Client: Here is the target, a YD repeat-containing protein from Bacillales: MAVFVLMLKEFEDEERVVYQYGPNEDLMGRIEYDKKNGVINQLSQIDSQEFADEFFFKRAGRRLSRMIIKENQNFVDRTTIES

And here is the starting antibody Fv: VH: EVQLVESGGGLVQPGGSLRLSCAASGFYFKVSPMNWVRQAPGKGLEWVGEIDRKSKGGTTHYAESVKGRFTISRDDSKNSLYLQMNSLKTEDTAVYYCARFPKIDDFQFPIDYDEAPWGQGTTVTVSS VL: DIVMTQTPLSLSVTPGQPASISCKSSQSLLDSDGDNALNWVLQKPGQSPQRLIYEASNRASGVPDRFSGSGSGTDFTLKISRVEAEDVGVYYCMQSYNGYTFGQGTKLEIK

Predicted complex (target, then binder):
Amino acid sequence: MAVFVLMLKEFEDEERVVYQYGPNEDLMGRIEYDKKNGVINQLSQIDSQEFADEFFFKRAGRRLSRMIIKENQNFVDRTTIES
Amino acid sequence: EVQLVESGGGLVQPGGSLRLSCAASGFYFKVSPMNWVRQAPGKGLEWVGEIDRKSKGGTTHYAESVKGRFTISRDDSKNSLYLQMNSLKTEDTAVYYCARFPKIDDFQFPIDYDEAPWGQGTTVTVSS
Amino acid sequence: DIVMTQTPLSLSVTPGQPASISCKSSQSLLDSDGDNALNWVLQKPGQSPQRLIYEASNRASGVPDRFSGSGSGTDFTLKISRVEAEDVGVYYCMQSYNGYTFGQGTKLEIK
Repeated sequence: MAVFVLMLKEFEDEERVVYQYGPNEDLMGRIEYDKKNGVINQLSQIDSQEFADEFFFKRAGRRLSRMIIKENQNFVDRTTIES
Repeated sequence: EVQLVESGGGLVQPGGSLRLSCAASGFYFKVSPMNWVRQAPGKGLEWVGEIDRKSKGGTTHYAESVKGRFTISRDDSKNSLYLQMNSLKTEDTAVYYCARFPKIDDFQFPIDYDEAPWGQGTTVTVSS
Repeated sequence: DIVMTQTPLSLSVTPGQPASISCKSSQSLLDSDGDNALNWVLQKPGQSPQRLIYEASNRASGVPDRFSGSGSGTDFTLKISRVEAEDVGVYYCMQSYNGYTFGQGTKLEIK
């Protein structure tokens, strides 16, 4: 069964980019890339009994890493990861 | 170009010691977990141990067959991984590879999960 | 320790035909993130190992799409839809759930 992870760009400036991530637009955690220090941070977790945050955060982190390393830091507004 | 090059292999007697080196280039070694894997002549692959990045504590783990005898270390300033082998036994005879095994749950730094290079190997022969 | 068992241990295939390799683990490799910690590694003759598949079904960069992985929990399969001469070598499954453990290897030969 396919499981989708939705990522929505919350904002981006010269110092960082922040994405919401989750199973749907009503249930999101937040992930950040700190451009200055080159680190990825989890700003908040998905708060749900039904959806494990670790599953979504892991896939969001992998997708964000790909944007940084393989997509020339081109941070798209919206993307989905099908698992 | 991503590259891992092992060195330090050779002939040693049982009970002896040997130190292997692995030189890394072409990727961000400092944030990468690194592993040693060995292959006895005519046999399959056997994991030897790992060392995590220093910013996560530099924790090491070893296969039971080498625990207490082998020590993995790293020098991030030289992009180098080491395997200190003590109390060597004839069953330690093998080609030794260094390898990068990306960790799925390690997102403090951007990780190229597709880059999992292996070195060309260095041969250790333990024989009397 | 997690034991990885591969079948068959040897496989001879006519070029252009499919091949299938099974890997069974002594315990579930499904982690808390919902991913299977199962990898496939190929060692071609005279070469160092190279990773083919990670998380049971994801092809590593540069791996042709004729290679596919499937399975979950304790039962996993690597399939090659059309075997080519360059595919000869020994295929290993490797668990990455707790430490690392390789299967015994499956030697793939042509004809």

Where do they meet?

Consultant: At a helix bearing the target's basic Lys58, Arg59, Arg62 and Lys70, and a neighbouring strand around Ile40. The heavy chain's CDR-H3 loop packs against both, while acidic light-chain residues pair with the helix's charges. All structures and binding outcomes here are predicted rather than measured. Numbering is sequential along each chain. I mark antibody residues heavy or light; the rest are the target's.

Client: Is changing heavy aspartate 112 to tyrosine and light serine 32 to lysine bad news for binding?

Consultant: Yes, predicted binding is worse, so the start remains the working design. Heavy Asp112 rests against Ile69 and forms a salt bridge with Lys70, which tyrosine cannot do. Light Ser32 only grazes Glu54. The variant has no reliable pose, so blaming the less negative charge is an inference.

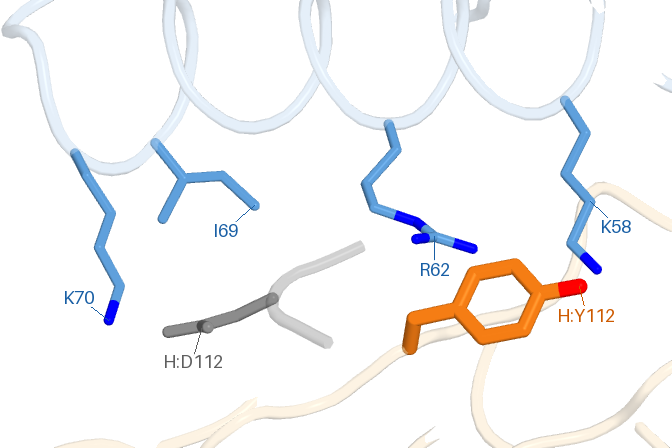
Heavy aspartate 112 to tyrosine, overlaid on the earlier pose near Ile69 and Lys70, with the old side chain gray, the new orange and target residues blue. In every panel, a dashed line is a polar contact in that particular model; the description keeps to bonds found in a majority of the models.

Client: Do heavy proline 110 to serine and light serine 61 to leucine make a poorer binder?

Consultant: Yes, a poorer one in prediction, with no dependable placement. Heavy Pro110 nestles among the target's Tyr33, Ile40, Ser65, Ile68 and Ile69, a largely hydrophobic patch that small, polar serine probably fills badly. Light Ser61 has no lasting contact to lose.

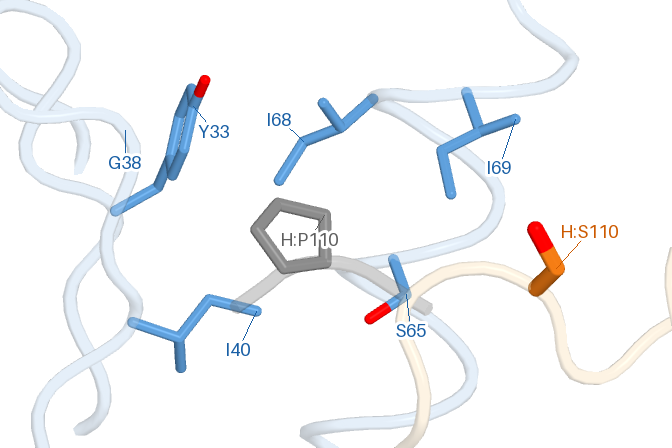
Heavy proline 110 to serine, on the earlier pose beside Ile40, Ile68 and Ile69.

Client: Would heavy proline 110 to tryptophan with heavy isoleucine 111 to asparagine be preferred?

Consultant: No, the working design is predicted to bind better. Tryptophan may crowd the proline's niche, and asparagine could unsettle heavy 111, whose backbone hydrogen-bonds to Ser65. The new contacts are uncertain.

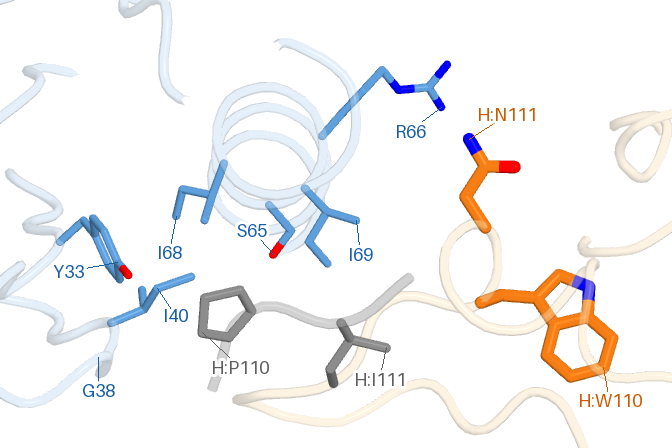
Heavy proline 110 to tryptophan and isoleucine 111 to asparagine, on the earlier pose near Ile40 and Ser65.

Client: Is heavy isoleucine 111 to methionine with light aspartate 35 to lysine bad news?

Consultant: Yes, modelled binding worsens, and no clear pose emerges. Light Asp35, in CDR-L1, bridges to Lys58 and Arg59, which would probably repel lysine. Methionine could in principle keep the backbone bond to Ser65, but its effect is not isolated.

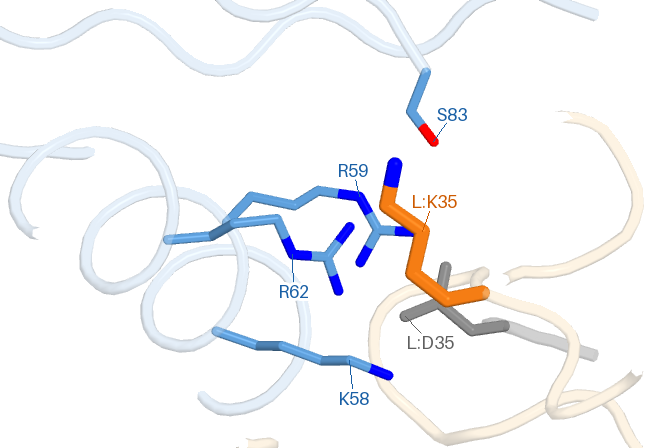
Light aspartate 35 to lysine, on the earlier pose near Lys58 and Arg59.

Client: Do heavy phenylalanine 107 to tyrosine and heavy aspartate 112 to glutamate give a poorer binder?

Consultant: Yes, it is predicted to be poorer. Heavy Phe107 lies against Phe57 and Lys58, and heavy Asp112 pairs with Lys70. Both changes are conservative, and without a trustworthy pose the contacts do not explain the loss.

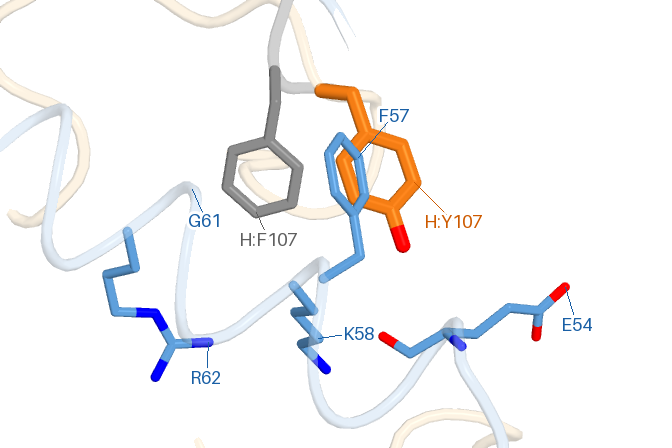
Heavy phenylalanine 107 to tyrosine, on the earlier pose beside Phe57 and Lys58.

Client: Would heavy phenylalanine 109 to tyrosine with light aspartate 31 to asparagine be preferred?

Consultant: Yes, it is predicted to bind better and becomes the working design. Either ring at heavy 109 leans on Val39, while light Asn31 gives up the aspartate's salt bridge to Lys58. These contacts leave the gain unexplained.

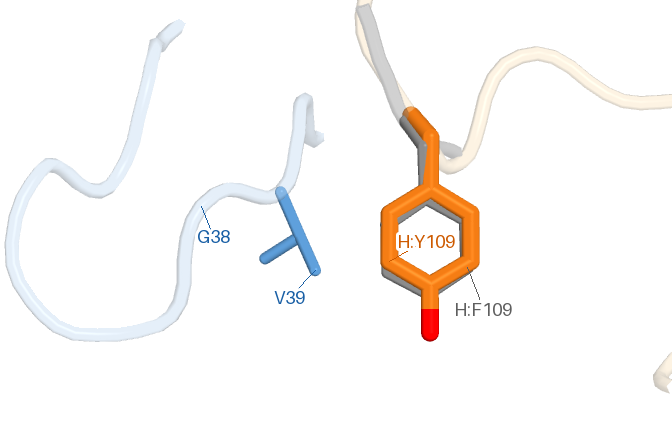
Heavy phenylalanine 109 to tyrosine, beside Gly38 and Val39.

Client: Is heavy phenylalanine 107 to glycine with light aspartate 33 to tyrosine bad news?

Consultant: No, it is good news for predicted binding, and both changes carry forward. The pose shifts. Heavy 107 trades its packing on Phe57 and Lys58 for a backbone-to-backbone hydrogen bond with Gln42. Heavy Tyr109 leaves Val39 and takes over the Ile40 backbone bond from heavy Gln108, which now bonds to Asn41. Heavy Ile104 reaches Phe57, and heavy Pro110 leaves the target's Tyr33.

Light Tyr33 loses the aspartate's salt bridge to Lys58, but lies against Glu54 and Lys58 and bonds to Arg59 through its backbone. Glycine plausibly lets CDR-H3 align with the target's strand, though either change could drive the gain.

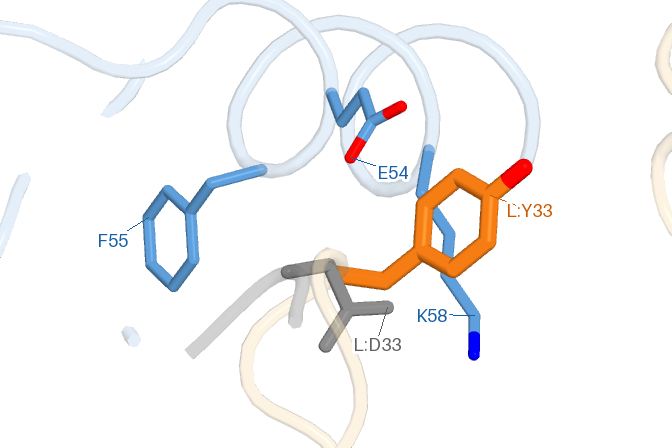
Light aspartate 33 to tyrosine, near Glu54, Phe55 and Lys58.

Client: Do light aspartate 35 to leucine and light tyrosine 54 to phenylalanine make a poorer binder?

Consultant: Yes, computed binding is poorer. Leucine still touches Lys58 but forfeits the salt bridges to it and Arg59. Hydrogen bonds from light Ser32 to Glu54 and light Tyr33 to Arg59 also go. Either ring at light 54, in the framework, only brushes Arg62, so the missing charge seems the likelier cause.

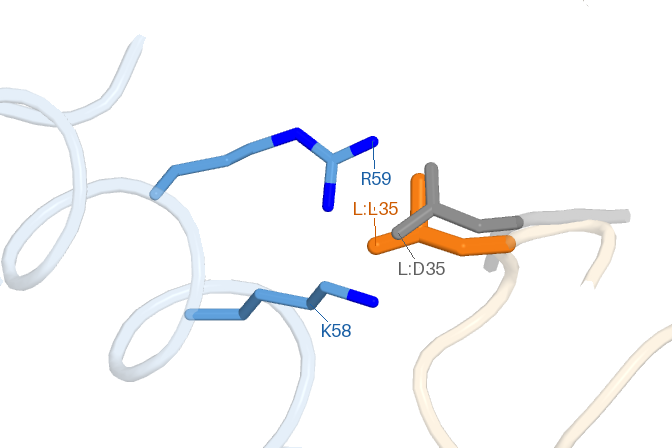
Light aspartate 35 to leucine, beside Lys58 and Arg59.

Client: Would heavy phenylalanine 29 to leucine with heavy glycine 107 to asparagine be preferred?

Consultant: No, the working design is expected to bind far better. Heavy Phe29, in CDR-H1, makes no steady contact, whereas heavy Gly107 pairs with the Gln42 backbone. A side chain may hinder that pairing, but the variant cannot be reliably placed.

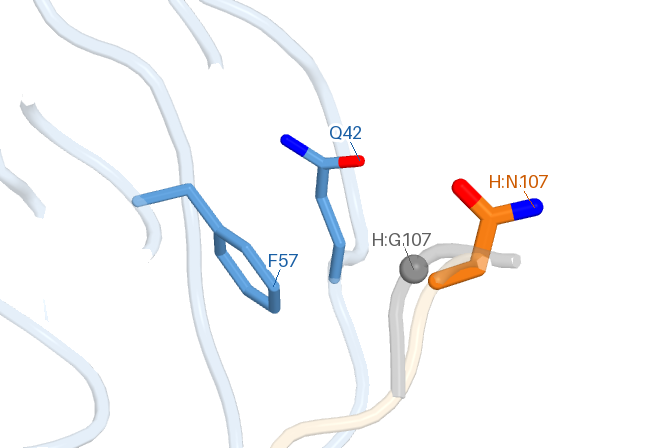
Heavy glycine 107 to asparagine, near Gln42 and Phe57.

Client: Is heavy phenylalanine 101 to leucine with heavy tyrosine 109 to phenylalanine bad news?

Consultant: Yes, predicted binding is far worse, with no settled pose. In the working design, heavy Tyr109 contacts Ile40, Phe57, Lys58, Gly61, Arg62 and Ser65, and phenylalanine retains its ring. Heavy Phe101 has no steady target contact but might support the loop's shape. This step cannot separate the two.

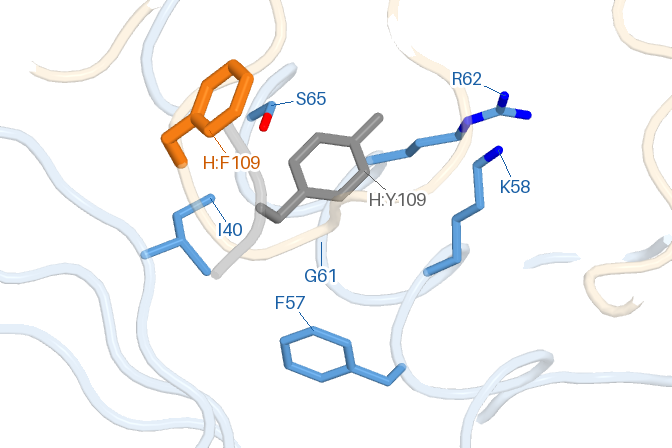
Heavy tyrosine 109 to phenylalanine, among Ile40, Phe57 and Arg62.

Client: Do heavy tyrosine 109 to leucine and heavy aspartate 112 to tryptophan give a poorer binder?

Consultant: Yes, far poorer as modelled, and its position is unclear. Leucine may not fill the ring's space between strand and helix. Heavy Asp112 now only skims Ile69, though tryptophan adds bulk and removes an acid near a basic surface.

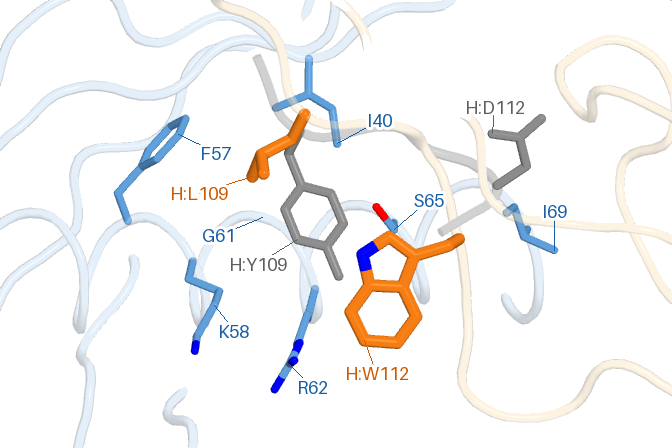
Heavy tyrosine 109 to leucine and aspartate 112 to tryptophan, with Ile40, Phe57 and Ile69.

Client: Would heavy valine 31 to tryptophan with heavy tyrosine 113 to tryptophan be preferred?

Consultant: No, predicted binding favors the working design. The old side chains just brush Val39 and Lys58, respectively. Heavy Trp31 packs against Val39, and heavy Trp113 meets Arg62 and bonds to Ser65. However, heavy Ile104 moves from Phe57 to Arg62, and heavy Tyr109 swaps packing on Lys58 and Arg62 for bonds to the Gly61 and Arg62 backbones. The added bulk may disturb a better fit nearby.

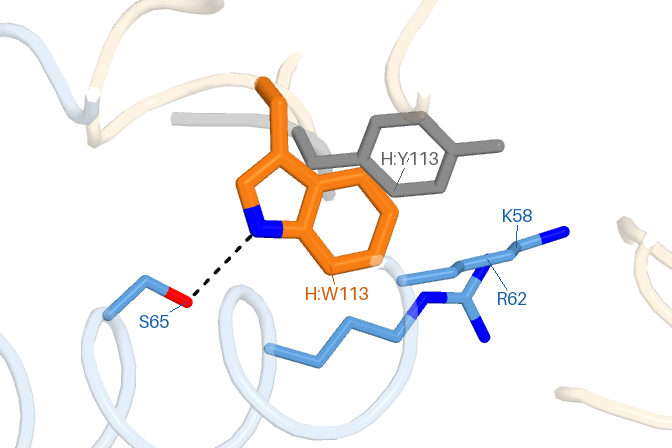
Heavy tyrosine 113 to tryptophan, near Lys58, Arg62 and Ser65.

Client: Is heavy glycine 107 to asparagine with heavy tyrosine 109 to phenylalanine bad news?

Consultant: Yes, very bad news for predicted binding. These positions hold the backbone bonds to Gln42 and Ile40, and the variant finds no convincing pose. Both steps containing heavy Asn107 fare badly, which casts suspicion on it without isolating it.

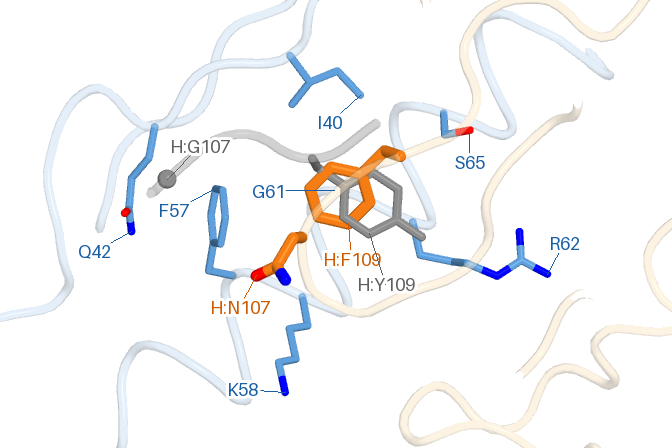
Heavy glycine 107 to asparagine and tyrosine 109 to phenylalanine, near Ile40, Gln42 and Phe57.

Client: Do heavy isoleucine 104 to aspartate and heavy tyrosine 109 to arginine make a poorer binder?

Consultant: Yes, a far poorer one in prediction. Heavy Asp104 loses the isoleucine's packing on Phe57 and Lys58. Heavy Arg109 still contacts Ile40, Phe57 and Lys58, but brings positive charge close to Arg62. The pose shifts, giving heavy Tyr28 and heavy Arg53 new contacts while breaking bonds to Gln42, Ser65 and Glu54. Charge probably suits these packing positions poorly.

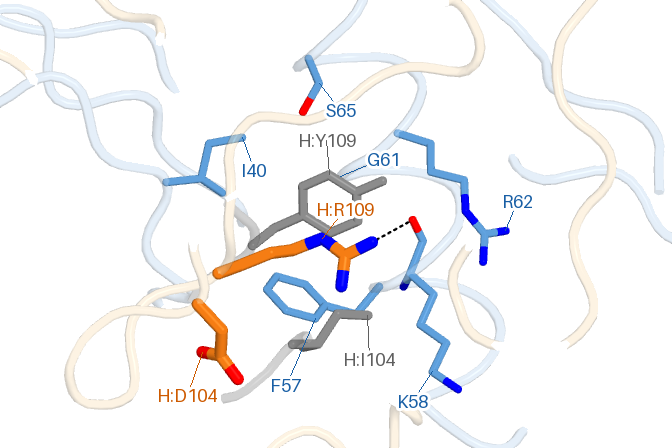
Heavy isoleucine 104 to aspartate and tyrosine 109 to arginine, near Phe57, Lys58 and Arg62.

Client: Would heavy glutamine 108 to valine with heavy tyrosine 113 to glutamine be preferred?

Consultant: No, the working design is predicted to bind far better. Valine cannot make heavy Gln108's hydrogen bond to Asn41, and only grazes Val39 where glutamine packs. Heavy 113 loses its faint touch on Lys58. A looser hold on the strand may contribute.

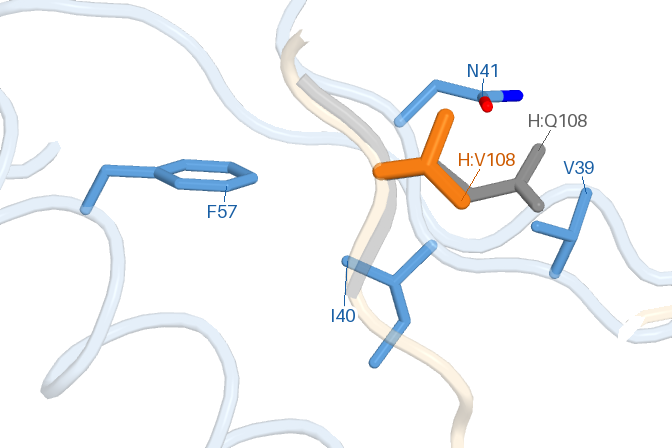
Heavy glutamine 108 to valine, beside Val39, Ile40 and Asn41.

Client: Is heavy glycine 107 to alanine with light glutamate 55 to tyrosine bad news?

Consultant: Yes, computed binding falls sharply, with no reliable pose. Tyrosine cannot replace the salt bridges from light Glu55, in CDR-L2, to Lys58 and Arg62. Even alanine's methyl group might also hinder the pairing with Gln42.

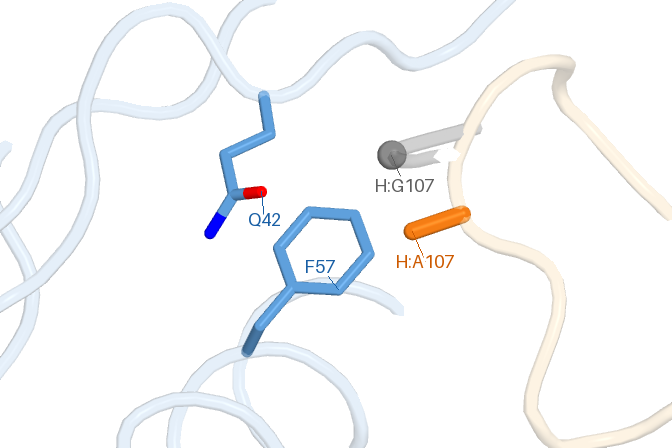
Heavy glycine 107 to alanine, on the earlier pose near Gln42 and Phe57.

Client: Do heavy tyrosine 28 to isoleucine and heavy isoleucine 111 to tyrosine give a poorer binder?

Consultant: Yes, it is predicted to be far poorer. Heavy Ile28 touches Gly38 more fully. Heavy Tyr111 keeps the isoleucine's contacts with Gly38, Ile40, Ser65 and Ile68, adding the target's Tyr33 and Ile69, and heavy Asp114 gains a bridge to Arg66. Heavy Tyr109 does lose Phe57, but the contacts hardly explain so large a drop.

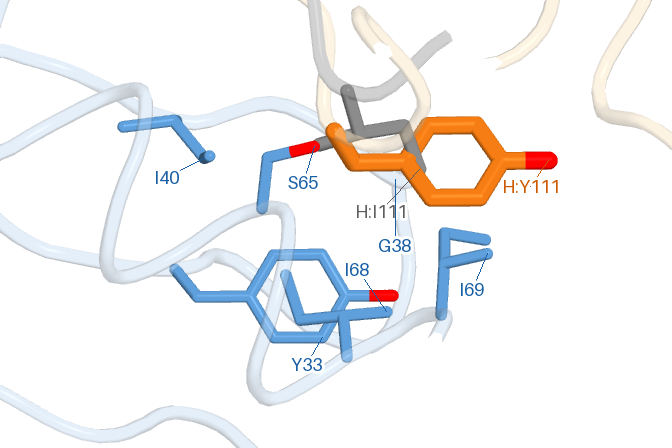
Heavy isoleucine 111 to tyrosine, among the target's Tyr33, Ile40, Ile68 and Ile69.

Client: Would heavy tyrosine 109 to phenylalanine with light asparagine 58 to threonine be preferred?

Consultant: Yes, it is predicted to bind far better and becomes the working design. Heavy Phe109 keeps the tyrosine's contacts, and light 58 still only brushes Arg62. Heavy Tyr113 gains packing on Arg62, and heavy Asp114 bridges to Arg62 and Arg66. In exchange, heavy Ile104 loses Phe57, heavy Gln108 loses Val39, and light Glu55 loses Arg62. Dropping the hydroxyl may let the loop settle, but the same change fares badly with other partners, so the credit belongs to the pair.

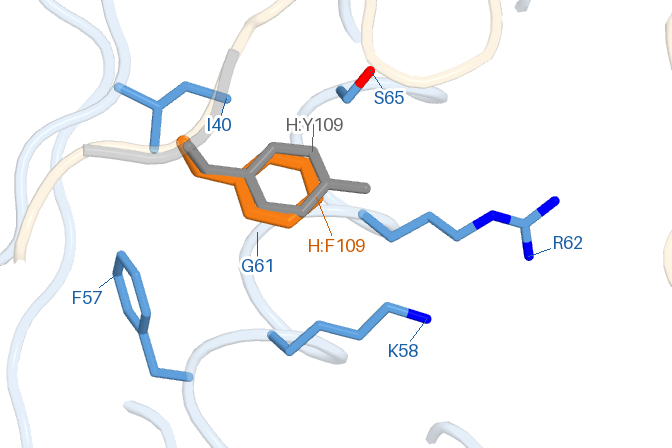
Heavy tyrosine 109 to phenylalanine, with Ile40, Phe57, Gly61 and Arg62.

Client: Which design ranks highest overall?

Consultant: That one, predicted to bind far better than the start, with a confidently modelled interface: VH: EVQLVESGGGLVQPGGSLRLSCAASGFYFKVSPMNWVRQAPGKGLEWVGEIDRKSKGGTTHYAESVKGRFTISRDDSKNSLYLQMNSLKTEDTAVYYCARFPKIDDGQFPIDYDEAPWGQGTTVTVSS VL: DIVMTQTPLSLSVTPGQPASISCKSSQSLLNSYGDNALNWVLQKPGQSPQRLIYEASTRASGVPDRFSGSGSGTDFTLKISRVEAEDVGVYYCMQSYNGYTFGQGTKLEIK

It carries heavy Gly107 and light Asn31, light Tyr33 and light Thr58, with heavy 109 back at phenylalanine.

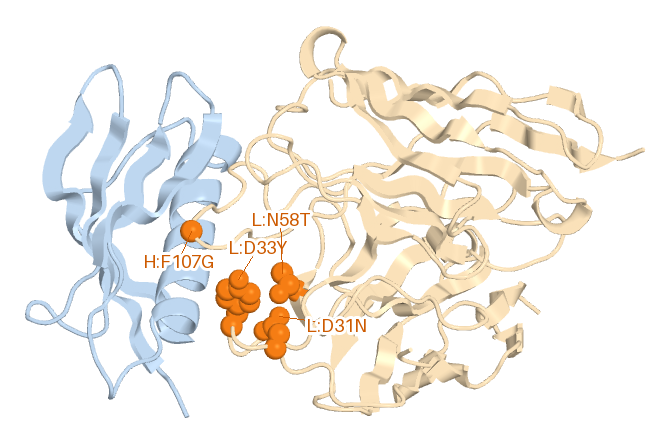
The whole final complex, with the target pale blue, the antibody pale orange and side chains that differ from the start as orange spheres.

Client: So what does this target want from a binder?

Consultant: The predictions favor a CDR-H3 that pairs with the target's strand: glycine at heavy 107 opposite Gln42, a hydrogen-bonding glutamine at heavy 108 for Asn41, and an aromatic ring at heavy 109 between Ile40 and the helix. Heavy Ile104, heavy Ile111, heavy Tyr113 and light Tyr33 supply the surrounding packing.

They also favor acids facing the basic helix: light Asp35 for Lys58 and Arg59, light Glu55 for Lys58, heavy Asp114 for Arg62 and Arg66, and heavy Glu115 for Lys70.

Since the changes come in pairs, the cautions are inferences. In this pose, the predictions argue against removing those light-chain acids, adding a side chain at heavy 107, putting charge at heavy 104 or 109, or enlarging heavy 111 or 113 merely to add contacts.